The starting design is a nanobody of 113 residues, modelled against a largely helical surface of a LysR family transcriptional regulator from Bacillota. Nothing here has been measured: the structures and all effects on binding are a model's predictions.

The target, possibly a single domain of the protein: MKAGYSLWIKSDDGTKVFGQGPYRLLVLVDKLGSLNKAASEMGMAYSKALNILKNAERELKIELLEREIGGVKGGGSKLTQEAKDLMEKYERFRNDAAEEIERIYEKYFA

The starting nanobody: QVQLQESGGGLVQPGGSLRLSCAASGTIFILLDLGWYRQAPGKERELVASIGTLGIAKYAESVEGRFTISRDNVKNTLYLQMNSLKPEDTAMYYCRDWNNNSWGQGTQVTVSS

Structure prediction before any mutation:
């Protein structure tokens, strides 16, 4: 048996800012080159995916996607360096948390 | 179901090299945050190297400069190139997928003269 949990970065007022969902969306944008394609891969509407990223940008005060000079439906999506830095920090945060939660779980339930 | 299968272990002399592979199936590989762990008899399992979705690698101090982790997103395979092997590198080596909390069964590396 293993510990189950959900991990999110929240603002001071308790609003979810960044977590596994937004993280996966950014991974897919990096690999697919398009927020629309990334949203489709996750089974969500484009408008929902955009709102998720815009909320994170507002709360973190960074830009996650580079501005694109493109026509309607012709524009691609590219991660900013700030997005890549955030993703790397989140990966380390999640991995370190998993190690500690596993250790604590074994202490009490092993 | 996520499946991870390690290979490439074996017996090697000090100073030698081995390349470990971990093939992943049952998941979207490009989303995985991946790593190699090792466990010697009677010791705690320890992280050897990790590689994130952006391809940035991290290493334990004991292996930095000697080991190289890499990923091939086309072949859905994680690698560990181990050079300048020492007897203290002897262990069972496991790959890990943090996204699904999945582990391989391990591959034995033995460094002895």
């Amino acid at each position: 048996m293993k510990a189950g949990y959900s991990l999110w970065i929240k603002s001071d007022d308790g609003t979810k800012v960044f977590g596994q969902g937004p993280y996966r969306l950014l991974v897919l944008v990096d690999k697919l080159g398009s927020l629309n394609k990334a949203a489709s891969e996750m089974g969500m509407a484009y408008s929902k995916a955009l709102n998720i990223l815009k909320n994170a940008e507002r709360e973190l005060k960074i830009e996650l996607l580079e501005r694109e000079i493109g026509g309607v439906k012709g524009g691609g999506s590219k991660l900013t360096q700030e997005a890549k830095d955030l993703m790397e920090k989140y990966e380390r945060f999640r991995n370190d948390a998993a190690e500690e939660i596993e250790r604590i779980y074994e202490k009490y339930f092993a | 179901q996520v499946q991870l299968q390690e290979s490439g272990g074996g017996l090697v002399q000090p100073g030698g090299s081995l390349r470990l592979s971990c093939a992943a199936s049952g998941t979207i590989f490009i989303l995985l945050d991946l790593g190699w762990y090792r466990q010697a008899p009677g010791k705690e399992r320890e992280l050897v190297a990790s590689i994130g979705t952006l391809g940035i690698a991290k290493y334990a101090e004991s292996v930095e400069g000697r080991f190289t982790i890499s990923r091939d997103n086309v072949k859905n395979t994680l690698y560990l190139q181990m050079n300048s092997l020492k007897p203290e590198d002897t262990a069972m080596y496991y790959c890990r997928d943090w996204n699904n909390n999945s582990w391989g069964q391990g591959t034995q590396v033995t460094v002895s003269s």

Numbering runs sequentially along each chain and follows no antibody scheme. In the binder's CDR1, I30 and L31 cover a patch formed by target R24, V27, L28 and K31, while D33 sits among target E91, R94 and N95. In CDR2, T53 hydrogen-bonds to target Y23 and E91, L54 rests on target K84 and M87, and K58 pairs with target E88, close to the like-charged R92. In CDR3, R96 forms salt bridges with target E99 and E102, and W98 lies against target N95. Framework Y37 hydrogen-bonds to target E99. Each mutant is made from, and compared with, the best design so far, called the template.

What happens when G52R puts an arginine into CDR2? The edit is predicted to diminish binding sharply. The glycine only grazes target E91, so a salt bridge might seem within reach, but the mutant cannot be placed reliably on the target. With no new contacts to read, we can only suspect that the site lacks room or that the loop needs glycine's flexibility.

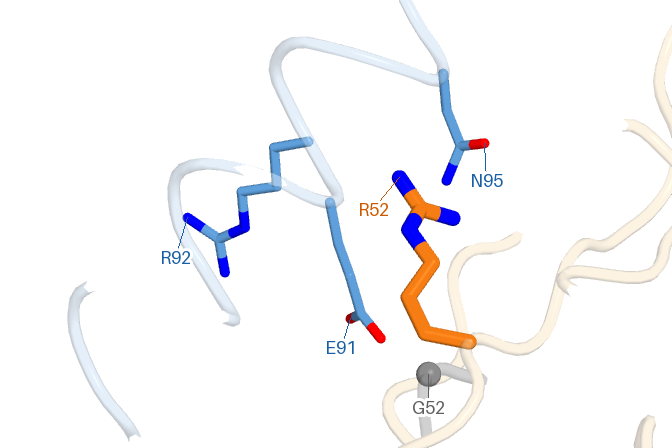
G52R near target E91, R92 and N95, with the old side chain in gray, the new one in orange and target residues in blue. Dashes in these pictures mark polar contacts in a single prediction; only those that persist from model to model count as bonds in the text.

What about D33S/T53V, which alters CDR1 and CDR2 together? This mutant is favored by the calculation and becomes the template. Binder S33 gives up the aspartate's salt bridge to target R94, but keeps the hydrogen bond to N95 and replaces a like-charge encounter with E91 by a hydrogen bond. Binder V53 loses the threonine's side-chain hydrogen bonds and lies against target Y23 and V27, its backbone still bonded to K31 and E91. Relief of repulsion and better nonpolar packing are both plausible, and we cannot separate them.

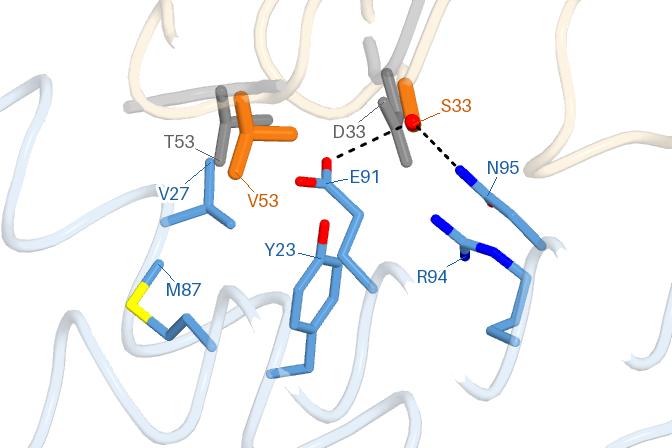
D33S/T53V among target Y23, V27, M87, E91, R94 and N95.

Does it matter if L31I exchanges a CDR1 leucine for its isomer? It is predicted to diminish binding. Both side chains meet target R24, V27 and L28, so the contacts alone offer no explanation. Branching closer to the backbone may fit this helix face less well.

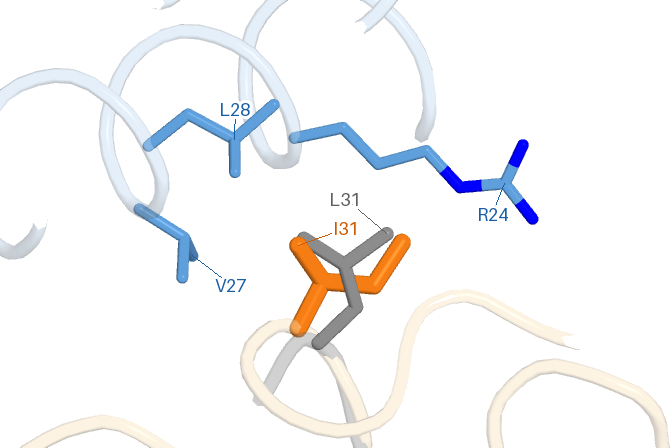
L31I against target R24, V27 and L28.

How does an aromatic ring fare in CDR2, with G52Y? The calculation disfavors it. The tyrosine lies against target E91 and R92, where glycine made almost no contact, and binder V53 gains contact with E91. However, the V53 backbone loses its hydrogen bond to target K31, which suggests that the loop shifts to make room.

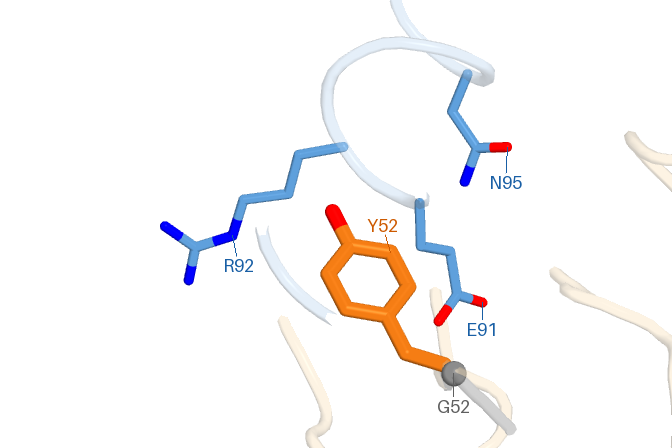
G52Y beside target E91, R92 and N95.

What follows from G52N/S102E, an amide in CDR2 and an acid in CDR3? The pair is strongly disfavored by the calculation. In the template, binder G52 and S102 just brush target E91 and K2, respectively. The mutant has no dependable bound arrangement, so neither edit can be assigned the loss.

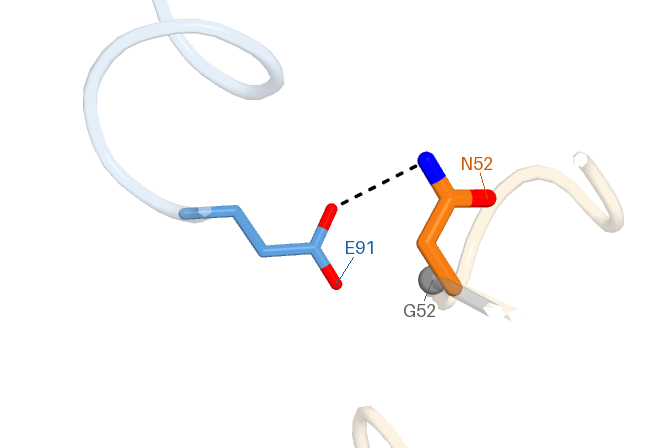
G52N next to target E91.

Suppose L31F places a ring in CDR1: what then? The edit is predicted to boost binding, and it joins D33S/T53V in the template. Like leucine, the phenylalanine covers target R24, V27 and L28, while binder I30 loses its packing against target K31, and binder S33 against target E91. No new partner explains the gain, but a broad ring may better cover the valine, the leucine and the arginine's aliphatic stem.

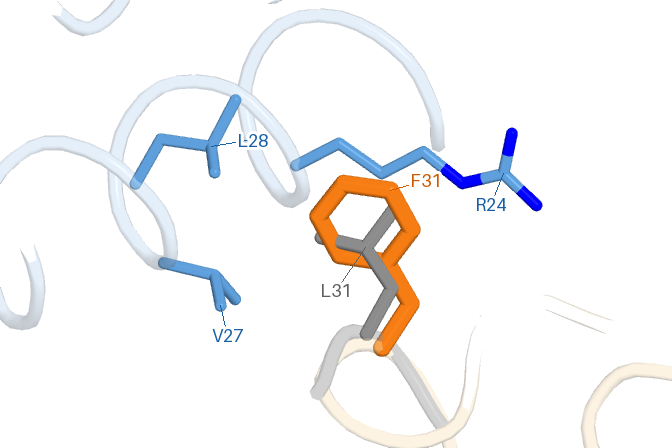
L31F against target R24, V27 and L28.

What does a negative charge in CDR3 do, through N99D? Predicted binding is essentially unchanged, and the template keeps N99. The asparagine only skims target Q20, Y23 and R94, whereas the aspartate hydrogen-bonds to Q20 and forms salt bridges with R24 and R94. Meanwhile, binder S33, V53 and S102 lose hydrogen bonds to target N95, K31 and K2, respectively. Those losses, and the cost of stripping water from a charge, may cancel the gains.

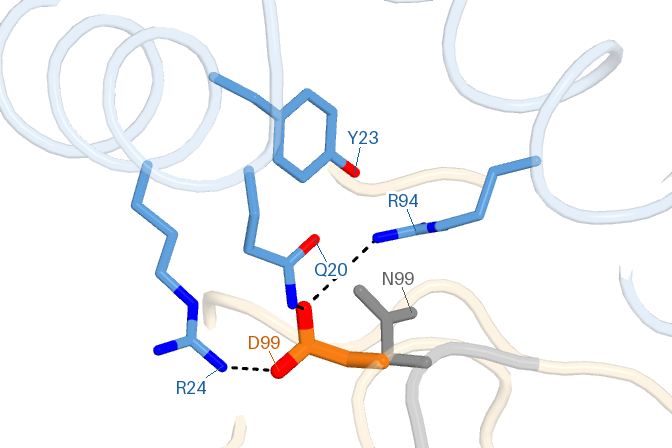
N99D among target Q20, Y23, R24 and R94.

How does CDR2 respond when L54I moves a methyl branch? This edit is predicted to diminish binding greatly. Leucine spans target D30, K84 and M87, while isoleucine keeps K84 and M87 but no longer reaches D30. Polar contacts also shift elsewhere, including a regained salt bridge from binder K58 to target E88. Leucine's shape appears to matter here, beyond its hydrophobicity.

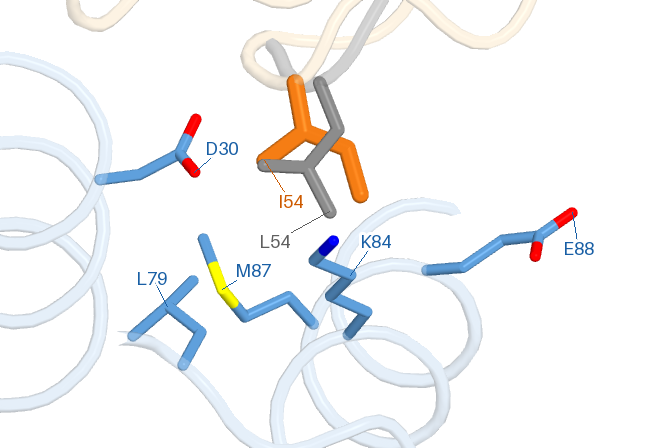
L54I with target D30, L79, K84, M87 and E88.

What if L54A/N101L removes a leucine from CDR2 and adds one to CDR3? The calculation strongly disfavors the exchange. Binder A54 holds no lasting contact with the target. Binder L101 finds target A3 and A98, but gives up the asparagine's contact and backbone hydrogen bond with K2. Vacating the leucine's site in CDR2 is a likely cost, though the edits are not separated here.

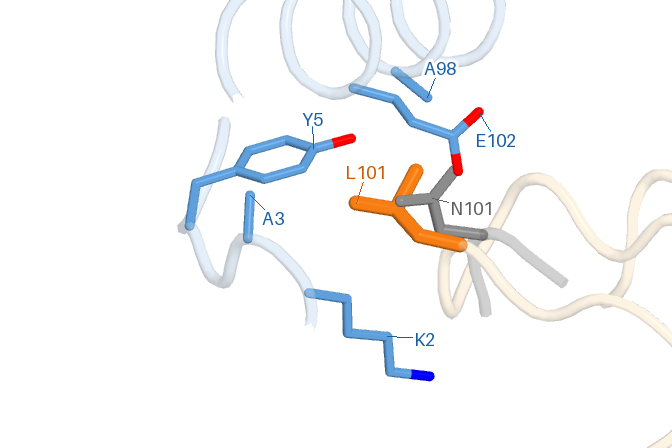
N101L near target K2, A3, Y5, A98 and E102.

Where does R96H/W98S, with both edits in CDR3, leave us? It is predicted to diminish binding severely. Histidine, shorter and usually neutral, loses the arginine's salt bridges to target E99 and E102. Serine still touches target N95 but lacks the tryptophan's hydrogen bond to E99. Binder Y37 and W103 also lose their hydrogen bonds to these glutamates, so the pair seems to release the whole acidic patch.

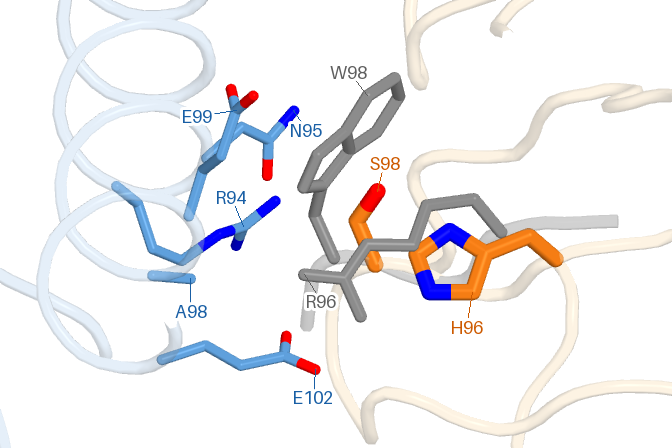
R96H/W98S facing target R94, N95, A98, E99 and E102.

What comes of combining a tyrosine and an aspartate in L54Y/N99D? The mutant is heavily disfavored by the calculation. Binder Y54 hydrogen-bonds to target D30 and keeps M87 but loses K84, and nearby binder I56 leaves target E88. Binder D99 again engages target Q20, R24 and R94. Since N99D alone is about neutral, the tyrosine is the likelier cause, perhaps because its rigid ring cannot follow the surface as leucine does.

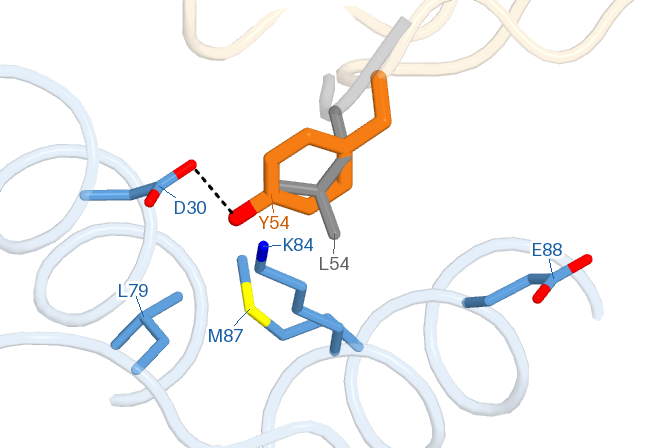
L54Y with target D30, L79, K84, M87 and E88.

And F31L/L54D, with leucine in CDR1 and aspartate in CDR2? It is predicted to diminish binding by a wide margin. Binder L31 still meets target R24, V27 and L28, but reverses an earlier favored edit. Binder D54 loses the leucine's contacts and brings a negative charge close to target E91. Both edits probably contribute.

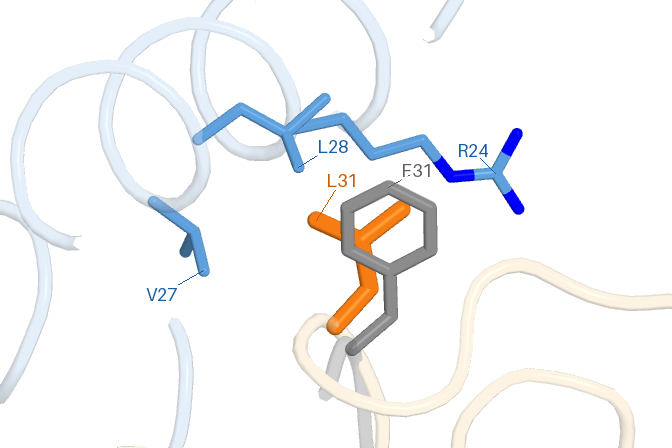
F31L against target R24, V27 and L28.

How do the hydroxyl side chains of F31S/S102T fare? The calculation disfavors them strongly. Where the ring covered target R24, V27 and L28, serine scarcely reaches V27, and binder T102 drops the hydrogen bond that S102 makes to target K2. Uncovering the nonpolar patch would fit the other results at binder position 31, although this mutant cannot apportion the loss.

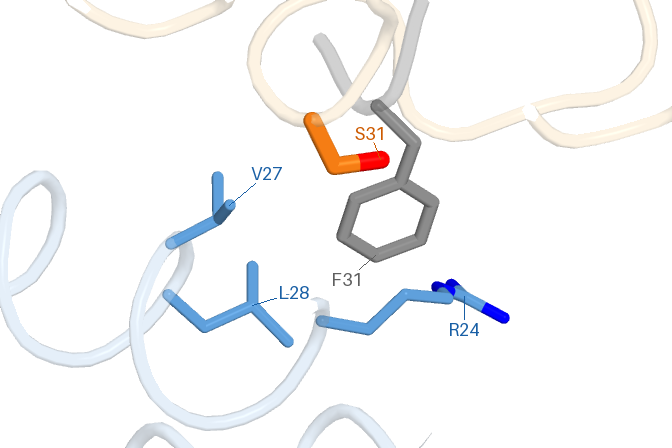
F31S facing target R24, V27 and L28.

What results when I30V/N101R shortens a CDR1 side chain and lengthens one in CDR3? The pair is predicted to diminish binding. Binder I30 lightly touches target V27 and L28, while valine leans on K31. Binder R101 keeps the backbone bond to target K2, bonds to the backbone of A3 and lies along Y5 and A98. Its neighbors S102 and W103, however, lose hydrogen bonds to target K2 and E102. The contacts do not settle which edit is responsible.

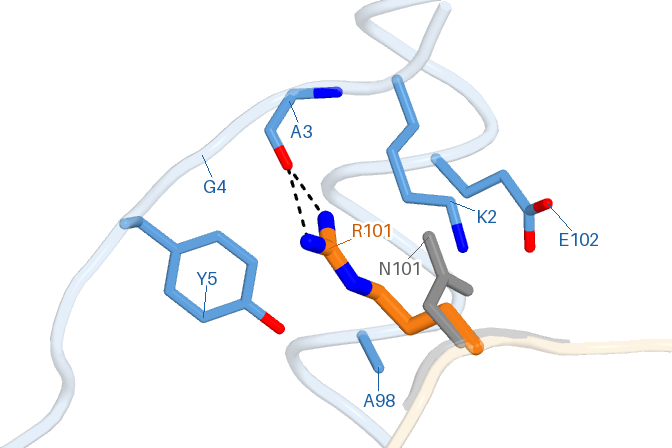
N101R near target K2, A3, G4, Y5, A98 and E102.

What does G52D, a short acid in CDR2, bring? It is strongly disfavored by the calculation. No trustworthy complex emerges, so there are no new contacts to inspect. Repulsion from target E91, which the glycine sits beside, could add to the cost of having any side chain here.

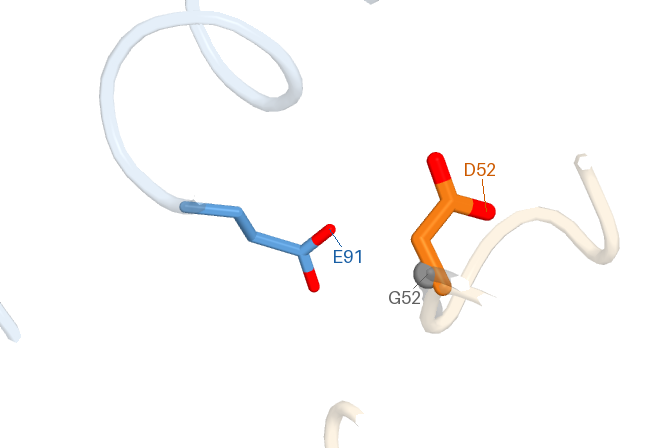
G52D next to target E91.

What happens when I30A trims a CDR1 side chain to a methyl group? The edit is predicted to diminish binding steeply. Isoleucine makes only glancing contact with target V27 and L28, as alanine does with V27 and K31, so direct contacts explain little. Binder L54 does lose target D30, hinting that I30 may help hold the neighboring loops in shape.

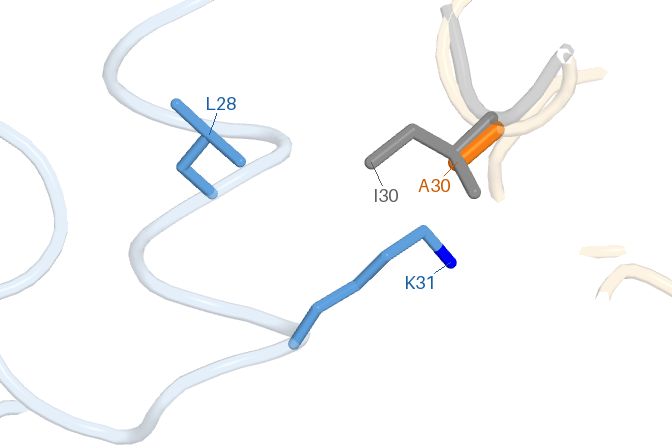
I30A beside target L28 and K31.

How about I56N/W98I, in CDR2 and CDR3? The calculation disfavors this mutant heavily. Binder N56 still meets target E88, and binder I98 still meets target N95, but the tryptophan's hydrogen bond to E99 is gone. Binder R96 and W103 also let go of target E102. A loosened hold on the acidic patch is plausible, though I56N may share the responsibility.

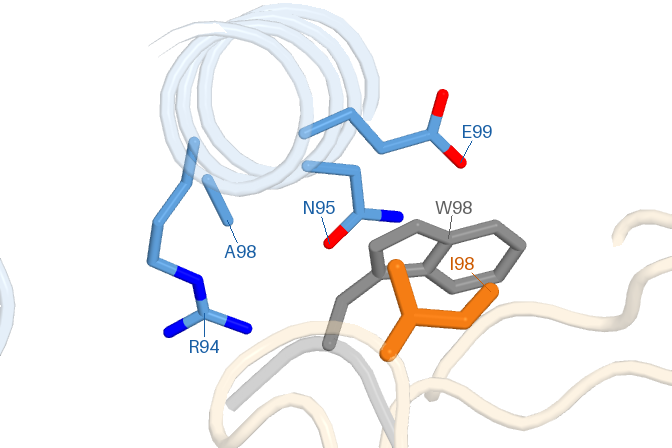
W98I facing target R94, N95, A98 and E99.

Does swapping isomers matter in I56L? Predicted binding stays about level, and the template retains I56. Either side chain rests against target E88, and no other contact changes. This CDR2 position seems indifferent to where the chain branches.

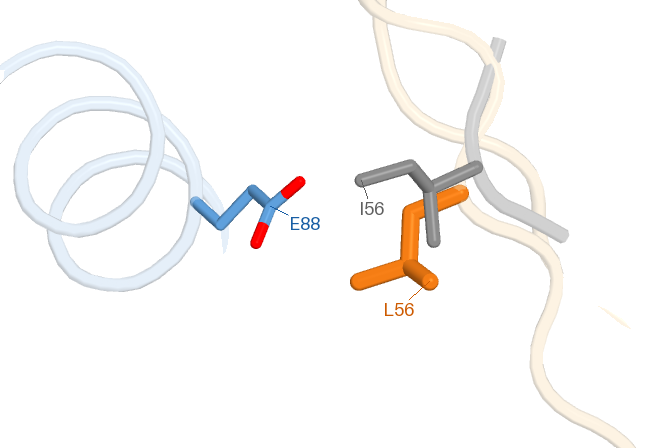
I56L against target E88.

What does a flexible amide do in CDR2, with G52Q? It is predicted to diminish binding. Glutamine reaches further than glycine, lying against target E88 and E91 and hydrogen-bonding to the E88 backbone. Yet binder V53 loses its backbone bond to target K31, and binder R96 and W103 lose target E102. As with tyrosine, the local gains appear to come with a displaced interface.

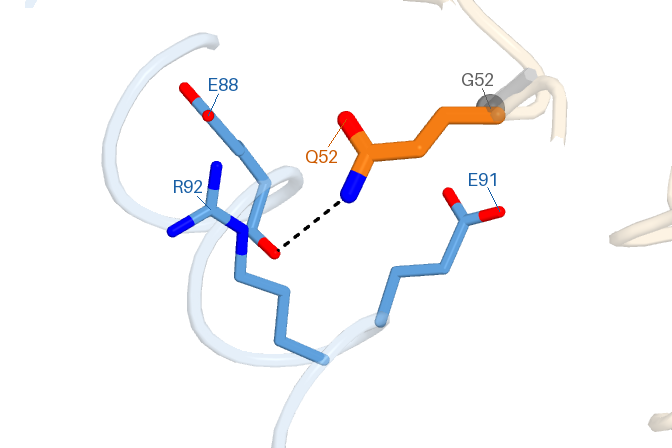
G52Q beside target E88, E91 and R92.

The best design overall carries L31F/D33S/T53V. The calculation favors it strongly over the start, with moderate confidence in the modelled interface.

Its sequence: QVQLQESGGGLVQPGGSLRLSCAASGTIFIFLSLGWYRQAPGKERELVASIGVLGIAKYAESVEGRFTISRDNVKNTLYLQMNSLKPEDTAMYYCRDWNNNSWGQGTQVTVSS

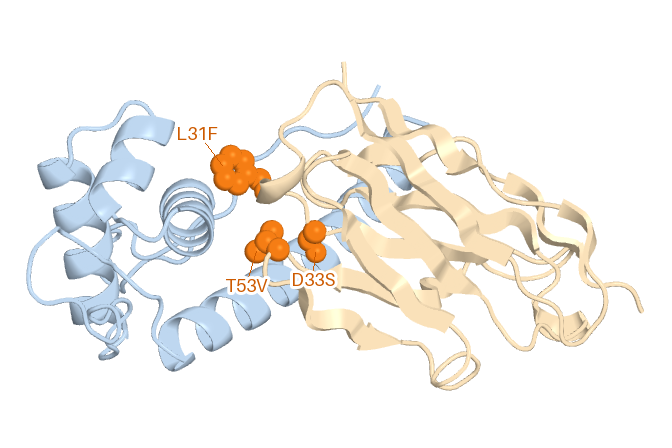
The whole final complex, with the target in pale blue, the binder in pale orange and the side chains of L31F/D33S/T53V as orange spheres.

What, then, does this target want from a binder? The predictions favor well-shaped nonpolar side chains in CDR1 and CDR2: phenylalanine at binder position 31 over target R24, V27 and L28, and leucine at 54 across target D30, K84 and M87. They favor, as a pair, a small neutral serine at 33 near target E91 and N95 and a valine at 53 against target Y23 and V27. They also favor keeping binder I30 despite its light contact, while position 56 accepts isoleucine or leucine.

At target E99 and E102, the preferred design offers the positive charge of binder R96 and hydrogen bonds from Y37, W98 and W103, with binder residues 100 to 102 holding target K2. That advice is less certain, since it rests on modelled contacts and paired edits.

The predictions argue against replacing binder G52, shrinking positions 30 or 31, putting isoleucine at 31 or 54, or placing an acid next to target E91. Extra contacts, even salt bridges, bring no predicted benefit in the mutants that gain them while giving up the backbone bond from binder V53 to target K31.